A glutamine on the surface of the target, a ParB N-terminal domain-containing protein from Bacilli, is touched by the framework and two loops of our starting nanobody. All structures and effects on binding here are computed by a model, not measured.

Target: MNIRIIPIGQINAAAYNPRVDLQPGDVEYEKLKQSIETFGYIDPIIWNERTGNMVDGHQRYKIMVNELGHTDLAVSVVDLDDQQERLLNLALDKVSGRWDDEALYRLLDDL

Starting binder: QVQLQESGGGLVQAGGSLRLSCAASGNTFSDYQMGWYRQAPGKEREFVAAIFRGGNTNYADSVKGRFTISRDNAKNTVYLQMNSLKPEDTAVYYCASSPSTYWGQGTQVTVSS

Numbering runs sequentially along each chain, not by an antibody scheme. The glutamine is the target's Q10, contacted by binder residues Y37, F47, F52 and P99. Beside it lie the target's loop residues I11, N12 and E49 to G52. Each trial mutates the best design so far and is compared with it.

## Trial 1: P99G

How would you characterise the impact of P99G on the bound state?

Prediction: Its stability is essentially unaltered. In CDR3, proline rests against target Q10, whereas glycine only grazes target E49. Binder Q33 also loses a hydrogen bond and R53 a packing contact, apparently at little net cost. We keep proline.

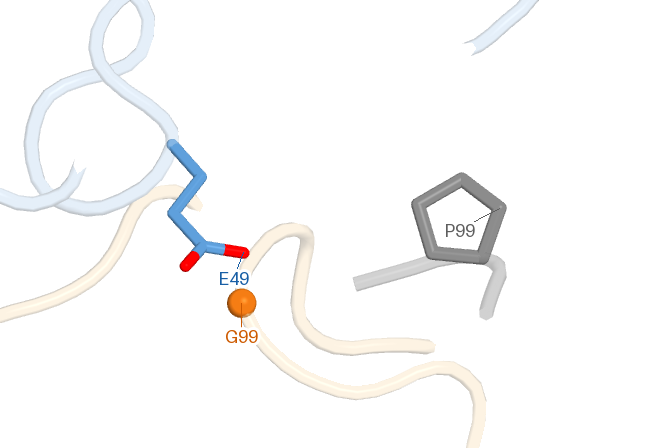
P99G near target E49, with the old side chain gray, the new residue orange and the target blue. Each close-up shows one of several predicted models, with close polar atoms joined by dashes; the text goes by what most predictions agree on, which may be fewer bonds.

## Trial 2: N58I

What happens to affinity when N58I is introduced?

Prediction: Affinity falls sharply. N58, in CDR2, packs against target G9 and hydrogen-bonds to the backbone of G9 and I11. Isoleucine's side chain cannot make those bonds, which may be why no reliable complex emerges. N58 stays.

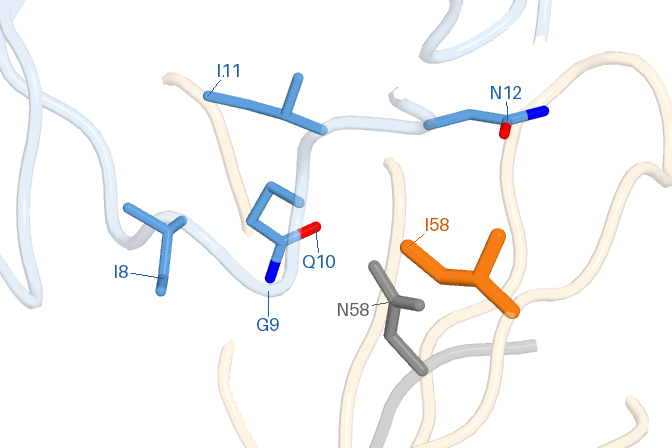
N58I beside target residues I8 to N12.

## Trial 3: F52W and N56Y

Is the variant with F52W and N56Y a stronger binder or a weaker one?

Prediction: A much weaker one, with no dependable placement. In CDR2, F52 lies against target Q10, I11, N12 and G52, while N56 hydrogen-bonds to N12. Larger rings may crowd this patch, but we cannot apportion blame. Both are dropped.

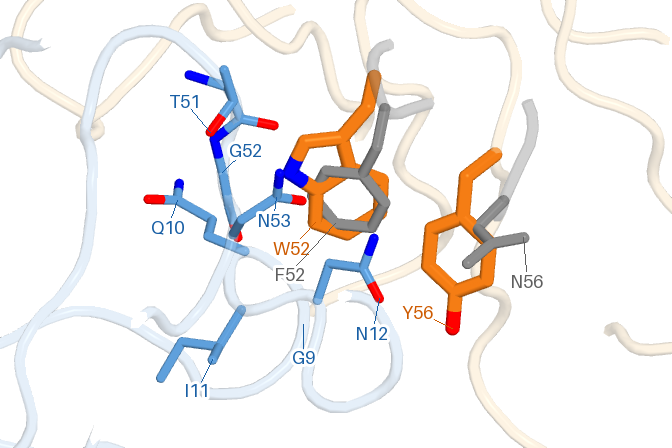
F52W and N56Y near target Q10, I11, N12 and G52.

## Trial 4: N58E and P99K

After N58E and P99K, does the binder hold the target more or less avidly?

Prediction: Far less avidly, it seems, and its position becomes uncertain. Glutamate lacks the amide donor that N58 offers the target backbone, and lysine replaces the proline touching target Q10. Either could matter, and we keep neither.

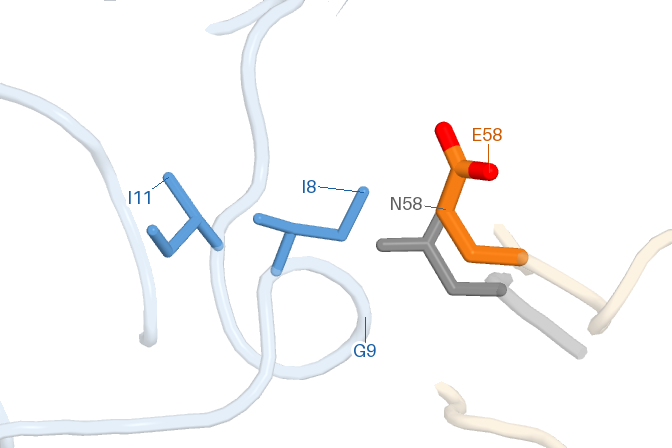
N58E beside target I8, G9 and I11.

## Trial 5: S98Y

What would you expect S98Y to do to binding strength?

Prediction: Probably weaken it greatly. The small CDR3 serine hydrogen-bonds to target E49. With tyrosine the model finds no convincing arrangement, suggesting too little room for a ring. Serine remains.

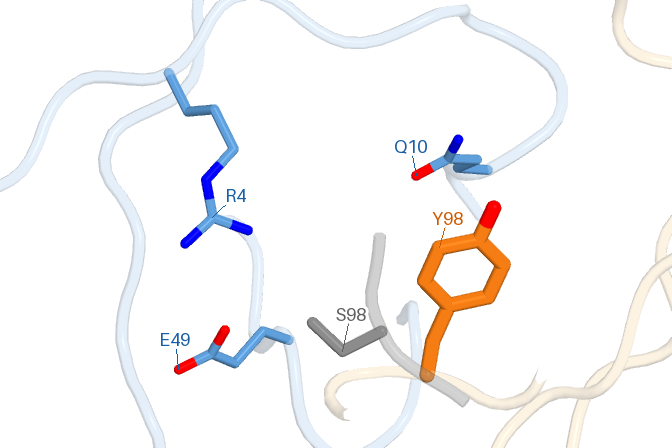
S98Y with target R4, Q10 and E49.

## Trial 6: R53G

What does R53G do to the strength of the complex?

Prediction: Nothing notable. This CDR2 arginine packs against target T51 and forms a salt bridge with D82; glycine merely brushes T51. Binder D31 now approaches the like-charged D82, and P99 shifts from target Q10 to E49. The salt bridge looks dispensable, but with no gain, arginine stays.

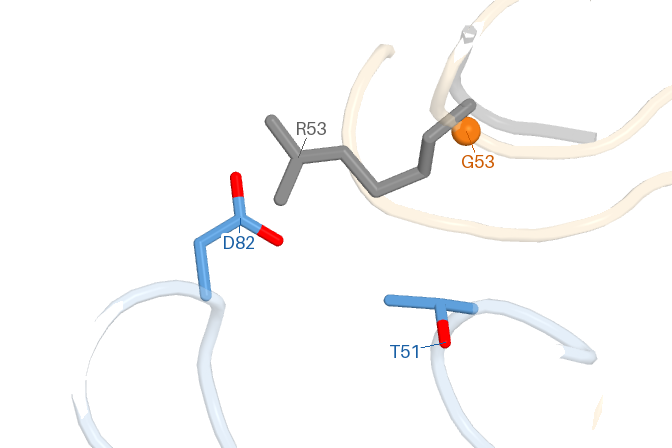
R53G with target T51 and D82.

## Trial 7: S98R

How does S98R affect the bound state?

Prediction: It is severely destabilised. Arginine might in principle replace serine's hydrogen bond to target E49 with a salt bridge, yet no trustworthy complex appears. As with tyrosine, bulk is a plausible obstacle. We discard it.

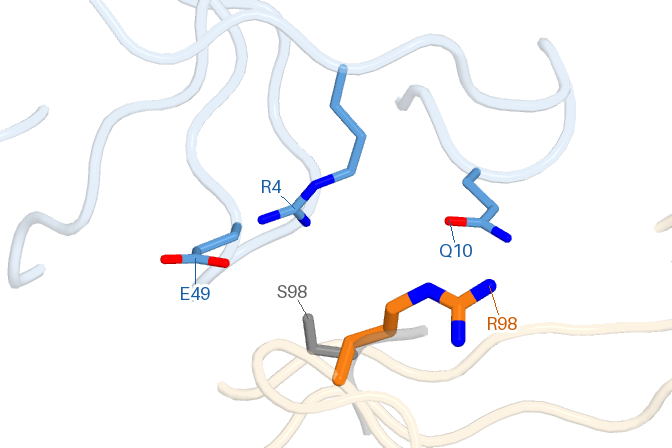
S98R with target R4, Q10 and E49.

## Trial 8: F52V

What happens to affinity with F52V?

Prediction: It drops steeply, leaving no well-defined pose. Valine is still hydrophobic, but probably too short to span target Q10 to N12 and G52 as the phenyl ring does. F52 stays.

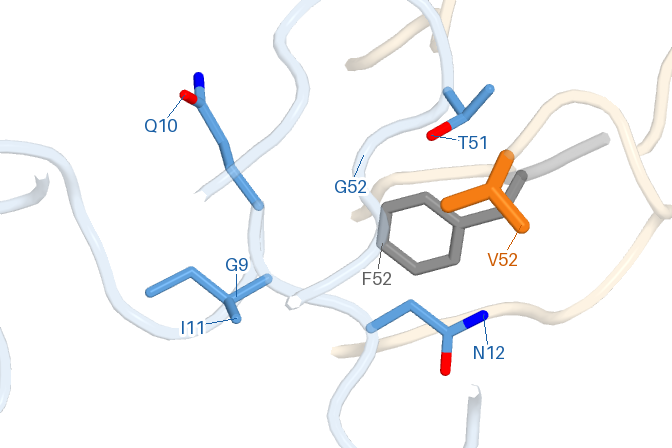
F52V facing target Q10, I11, N12 and G52.

## Trial 9: N58Q and S98M

Do N58Q and S98M make a stronger binder or a weaker one?

Prediction: A far weaker one, which the model cannot place reliably. Glutamine's extra carbon may misalign the amide with the target backbone, while methionine trades the hydroxyl that bonds to target E49 for bulk. Their effects are inseparable, and both are dropped.

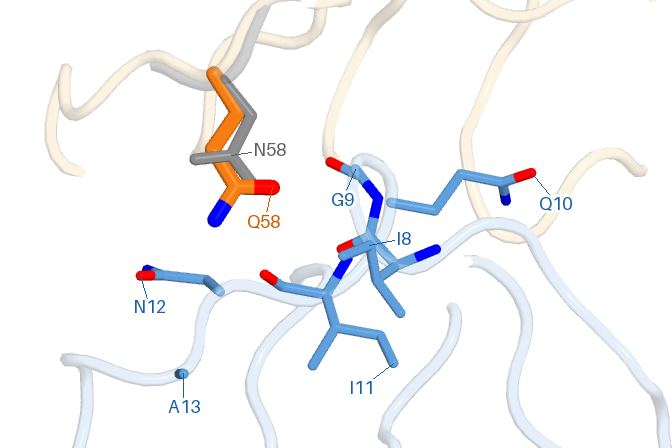
N58Q, overlaid on the earlier pose, beside target I8 to A13.

## Trial 10: R53Y and N58D

With R53Y and N58D, is the target bound more or less avidly?

Prediction: Much less avidly, with no settled pose. Tyrosine cannot form the salt bridge to target D82. Aspartate matches asparagine's shape but cannot donate hydrogen bonds to the target's backbone carbonyls. Neither is tested alone, and neither is kept.

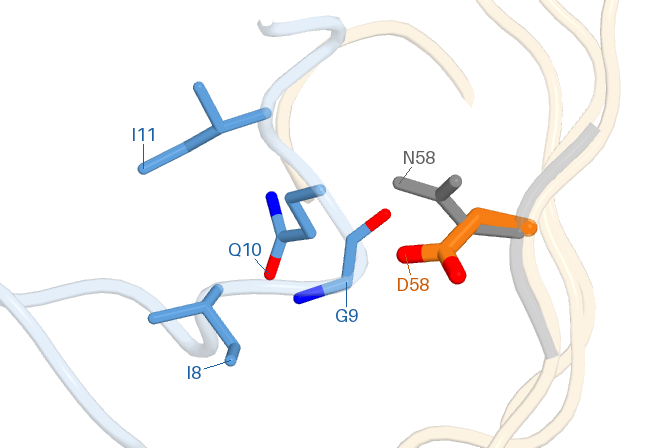
N58D, overlaid on the earlier pose, beside target I8 to I11.

## Trial 11: R53Q

What would you expect of R53Q?

Prediction: Probably much weaker binding, with no credible complex. Glutamine gives up the salt bridge to target D82, but so does glycine, which is tolerated. The contacts do not explain the difference. R53 stays.

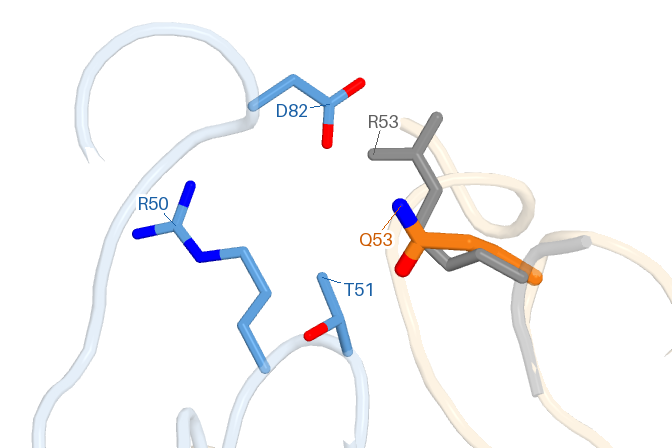
R53Q, overlaid on the earlier pose, near target R50, T51 and D82.

## Trial 12: S97H

What does S97H do to the complex?

Prediction: Strengthens it. Neither serine nor histidine at this CDR3 position makes a steady contact with the target, so any influence is presumably indirect, perhaps through loop shape. This becomes the best design so far.

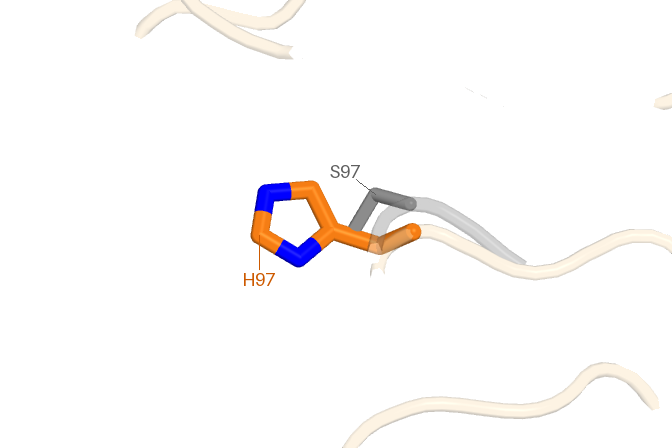
S97H, with no target residue close enough to be drawn.

## Trial 13: F52S and S100T

How do F52S and S100T affect the bound state?

Prediction: It is heavily destabilised, and the pose is no longer reliable. Serine removes the ring covering target Q10 to N12. Threonine adds a methyl where CDR3's S100 touches and hydrogen-bonds to target R4. Trial 8 makes ring loss the likelier cause, without clearing threonine. We keep neither.

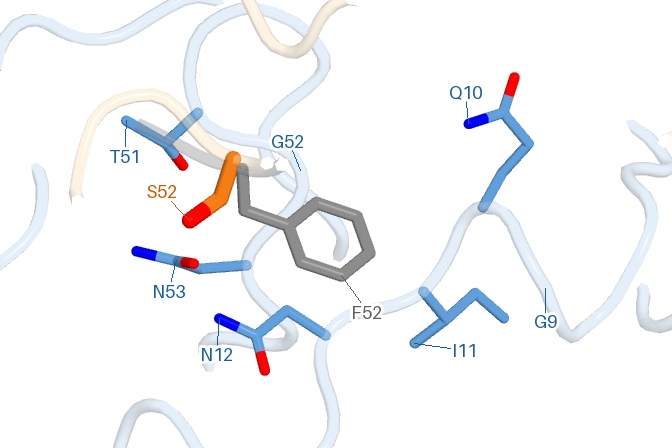
F52S, overlaid on the earlier pose, facing target Q10, I11, N12 and G52.

## Trial 14: Q33Y

What happens to affinity when Q33Y is introduced?

Prediction: Affinity rises. In CDR1, tyrosine preserves glutamine's packing against target T51 and G52 and its backbone hydrogen bond with R50. It gives up a bond to target E49's backbone, but reaches W47 and hydrogen-bonds to Q10. The added packing and new bond seem to outweigh this and the loss of a backbone bond between binder R53 and target T51. We carry Y33 forward alongside H97.

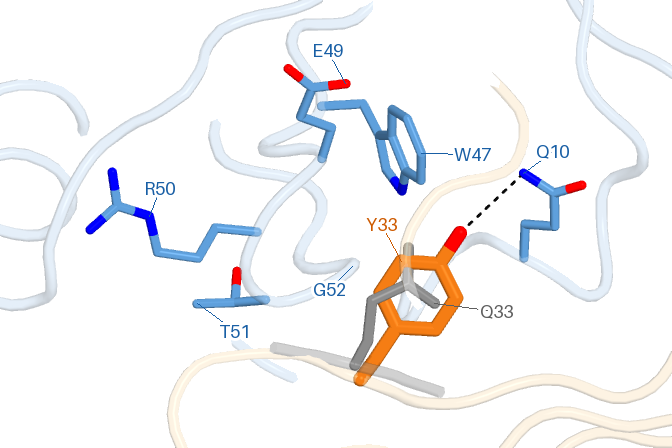
Q33Y among target Q10, W47 and E49 to G52.

## Trial 15: P99K

Is the P99K variant stronger or weaker than the best design so far?

Prediction: Neither; it binds about equivalently. Proline's contact with target Q10 gives way to lysine packing against E49 and forming a salt bridge with D79. Binder S98 also gains a bond to E49's backbone, yet nothing improves overall, so proline stays. This tolerance casts suspicion on N58E in trial 4, although the background differs.

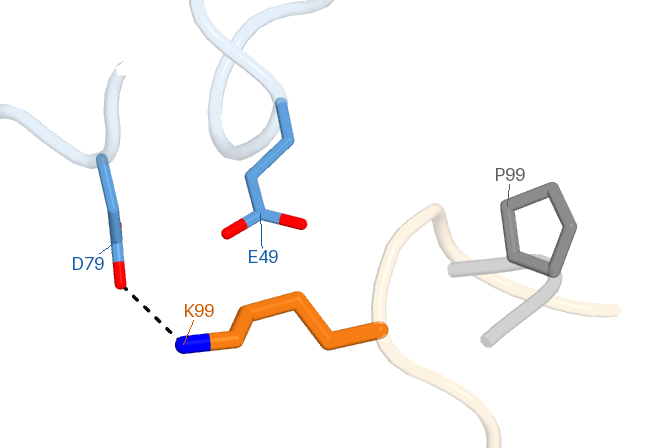
P99K with target E49 and D79, the old binder overlaid on the new pose.

## Trial 16: F52N

After F52N, does the binder hold on more or less avidly?

Prediction: Far less avidly, with no convincing pose. Although target Q10 and N12 are polar, a small amide apparently cannot replace the broad, flat ring lying against them. F52 stays.

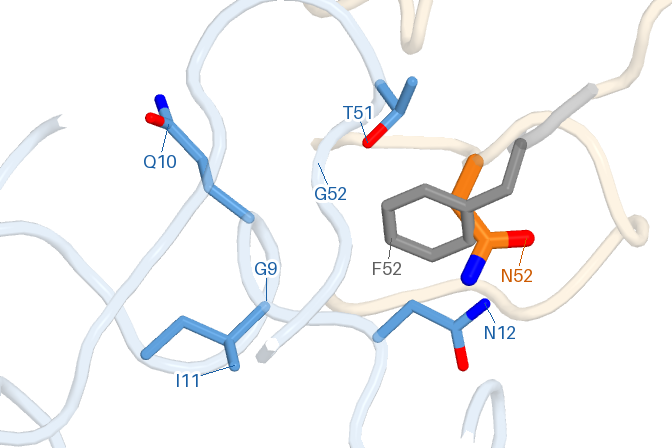
F52N facing target Q10, I11, N12 and G52.

## Trial 17: S98G and P99G

What would you expect S98G and P99G together to do to binding?

Prediction: Probably strengthen it. By now S98 only grazes target E49, and G98 lightly touches E49 and R50. G99 abandons proline's packing on target Q10, but its backbone hydrogen-bonds to R4 and to the backbone of E49, while binder Y37 loses its bond to Q10. Glycines may let the loop reshape, and G99 supplies a backbone NH that proline lacks. P99G alone changes little in the starting binder, and S98G is never isolated, so we credit and keep the pair.

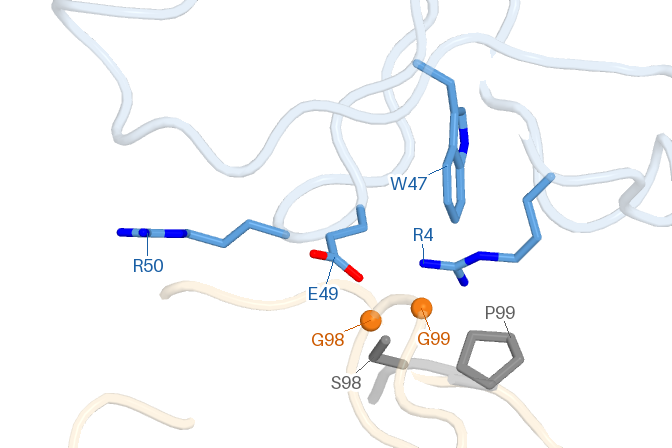
S98G and P99G near target R4, W47, E49 and R50, the old binder overlaid on the new pose.

## What the target wants

The best design overall carries Q33Y, S97H, S98G and P99G. Its interface is modelled with confidence, and it is predicted to bind far better than the starting nanobody.

Final binder: QVQLQESGGGLVQAGGSLRLSCAASGNTFSDYYMGWYRQAPGKEREFVAAIFRGGNTNYADSVKGRFTISRDNAKNTVYLQMNSLKPEDTAVYYCAHGGSTYWGQGTQVTVSS

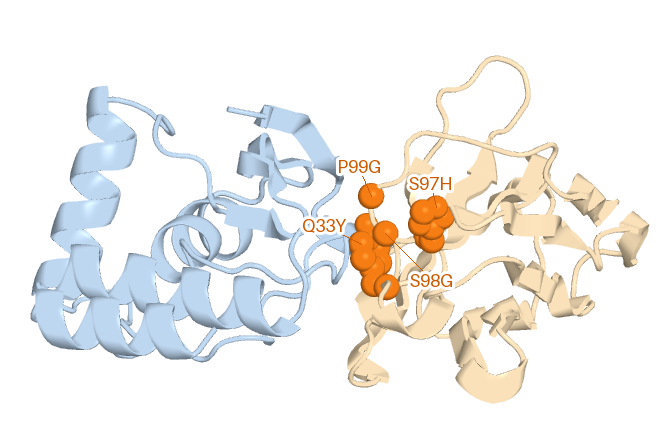
The final complex, with the target pale blue, the binder pale orange and the mutated side chains as orange spheres.

The predictions favor an aromatic surface around target Q10: tyrosine at binder position 33, reaching W47 too, and phenylalanine at 52. Framework Y37 and F47 complete that surface, though neither is varied. Asparagine at 58 appears suited to the target backbone at G9 and I11, and every variant replacing it fares badly. N56 retains its bond to target N12, but is never tested alone.

In CDR3, they favor histidine at 97, for reasons the contacts leave open, and paired glycines at 98 and 99, with the backbone meeting target R4 and E49. Position 53 accepts arginine or glycine. The predictions argue against glutamine there, smaller side chains at 52, bulk at 98, and assuming that an extra salt bridge will strengthen binding.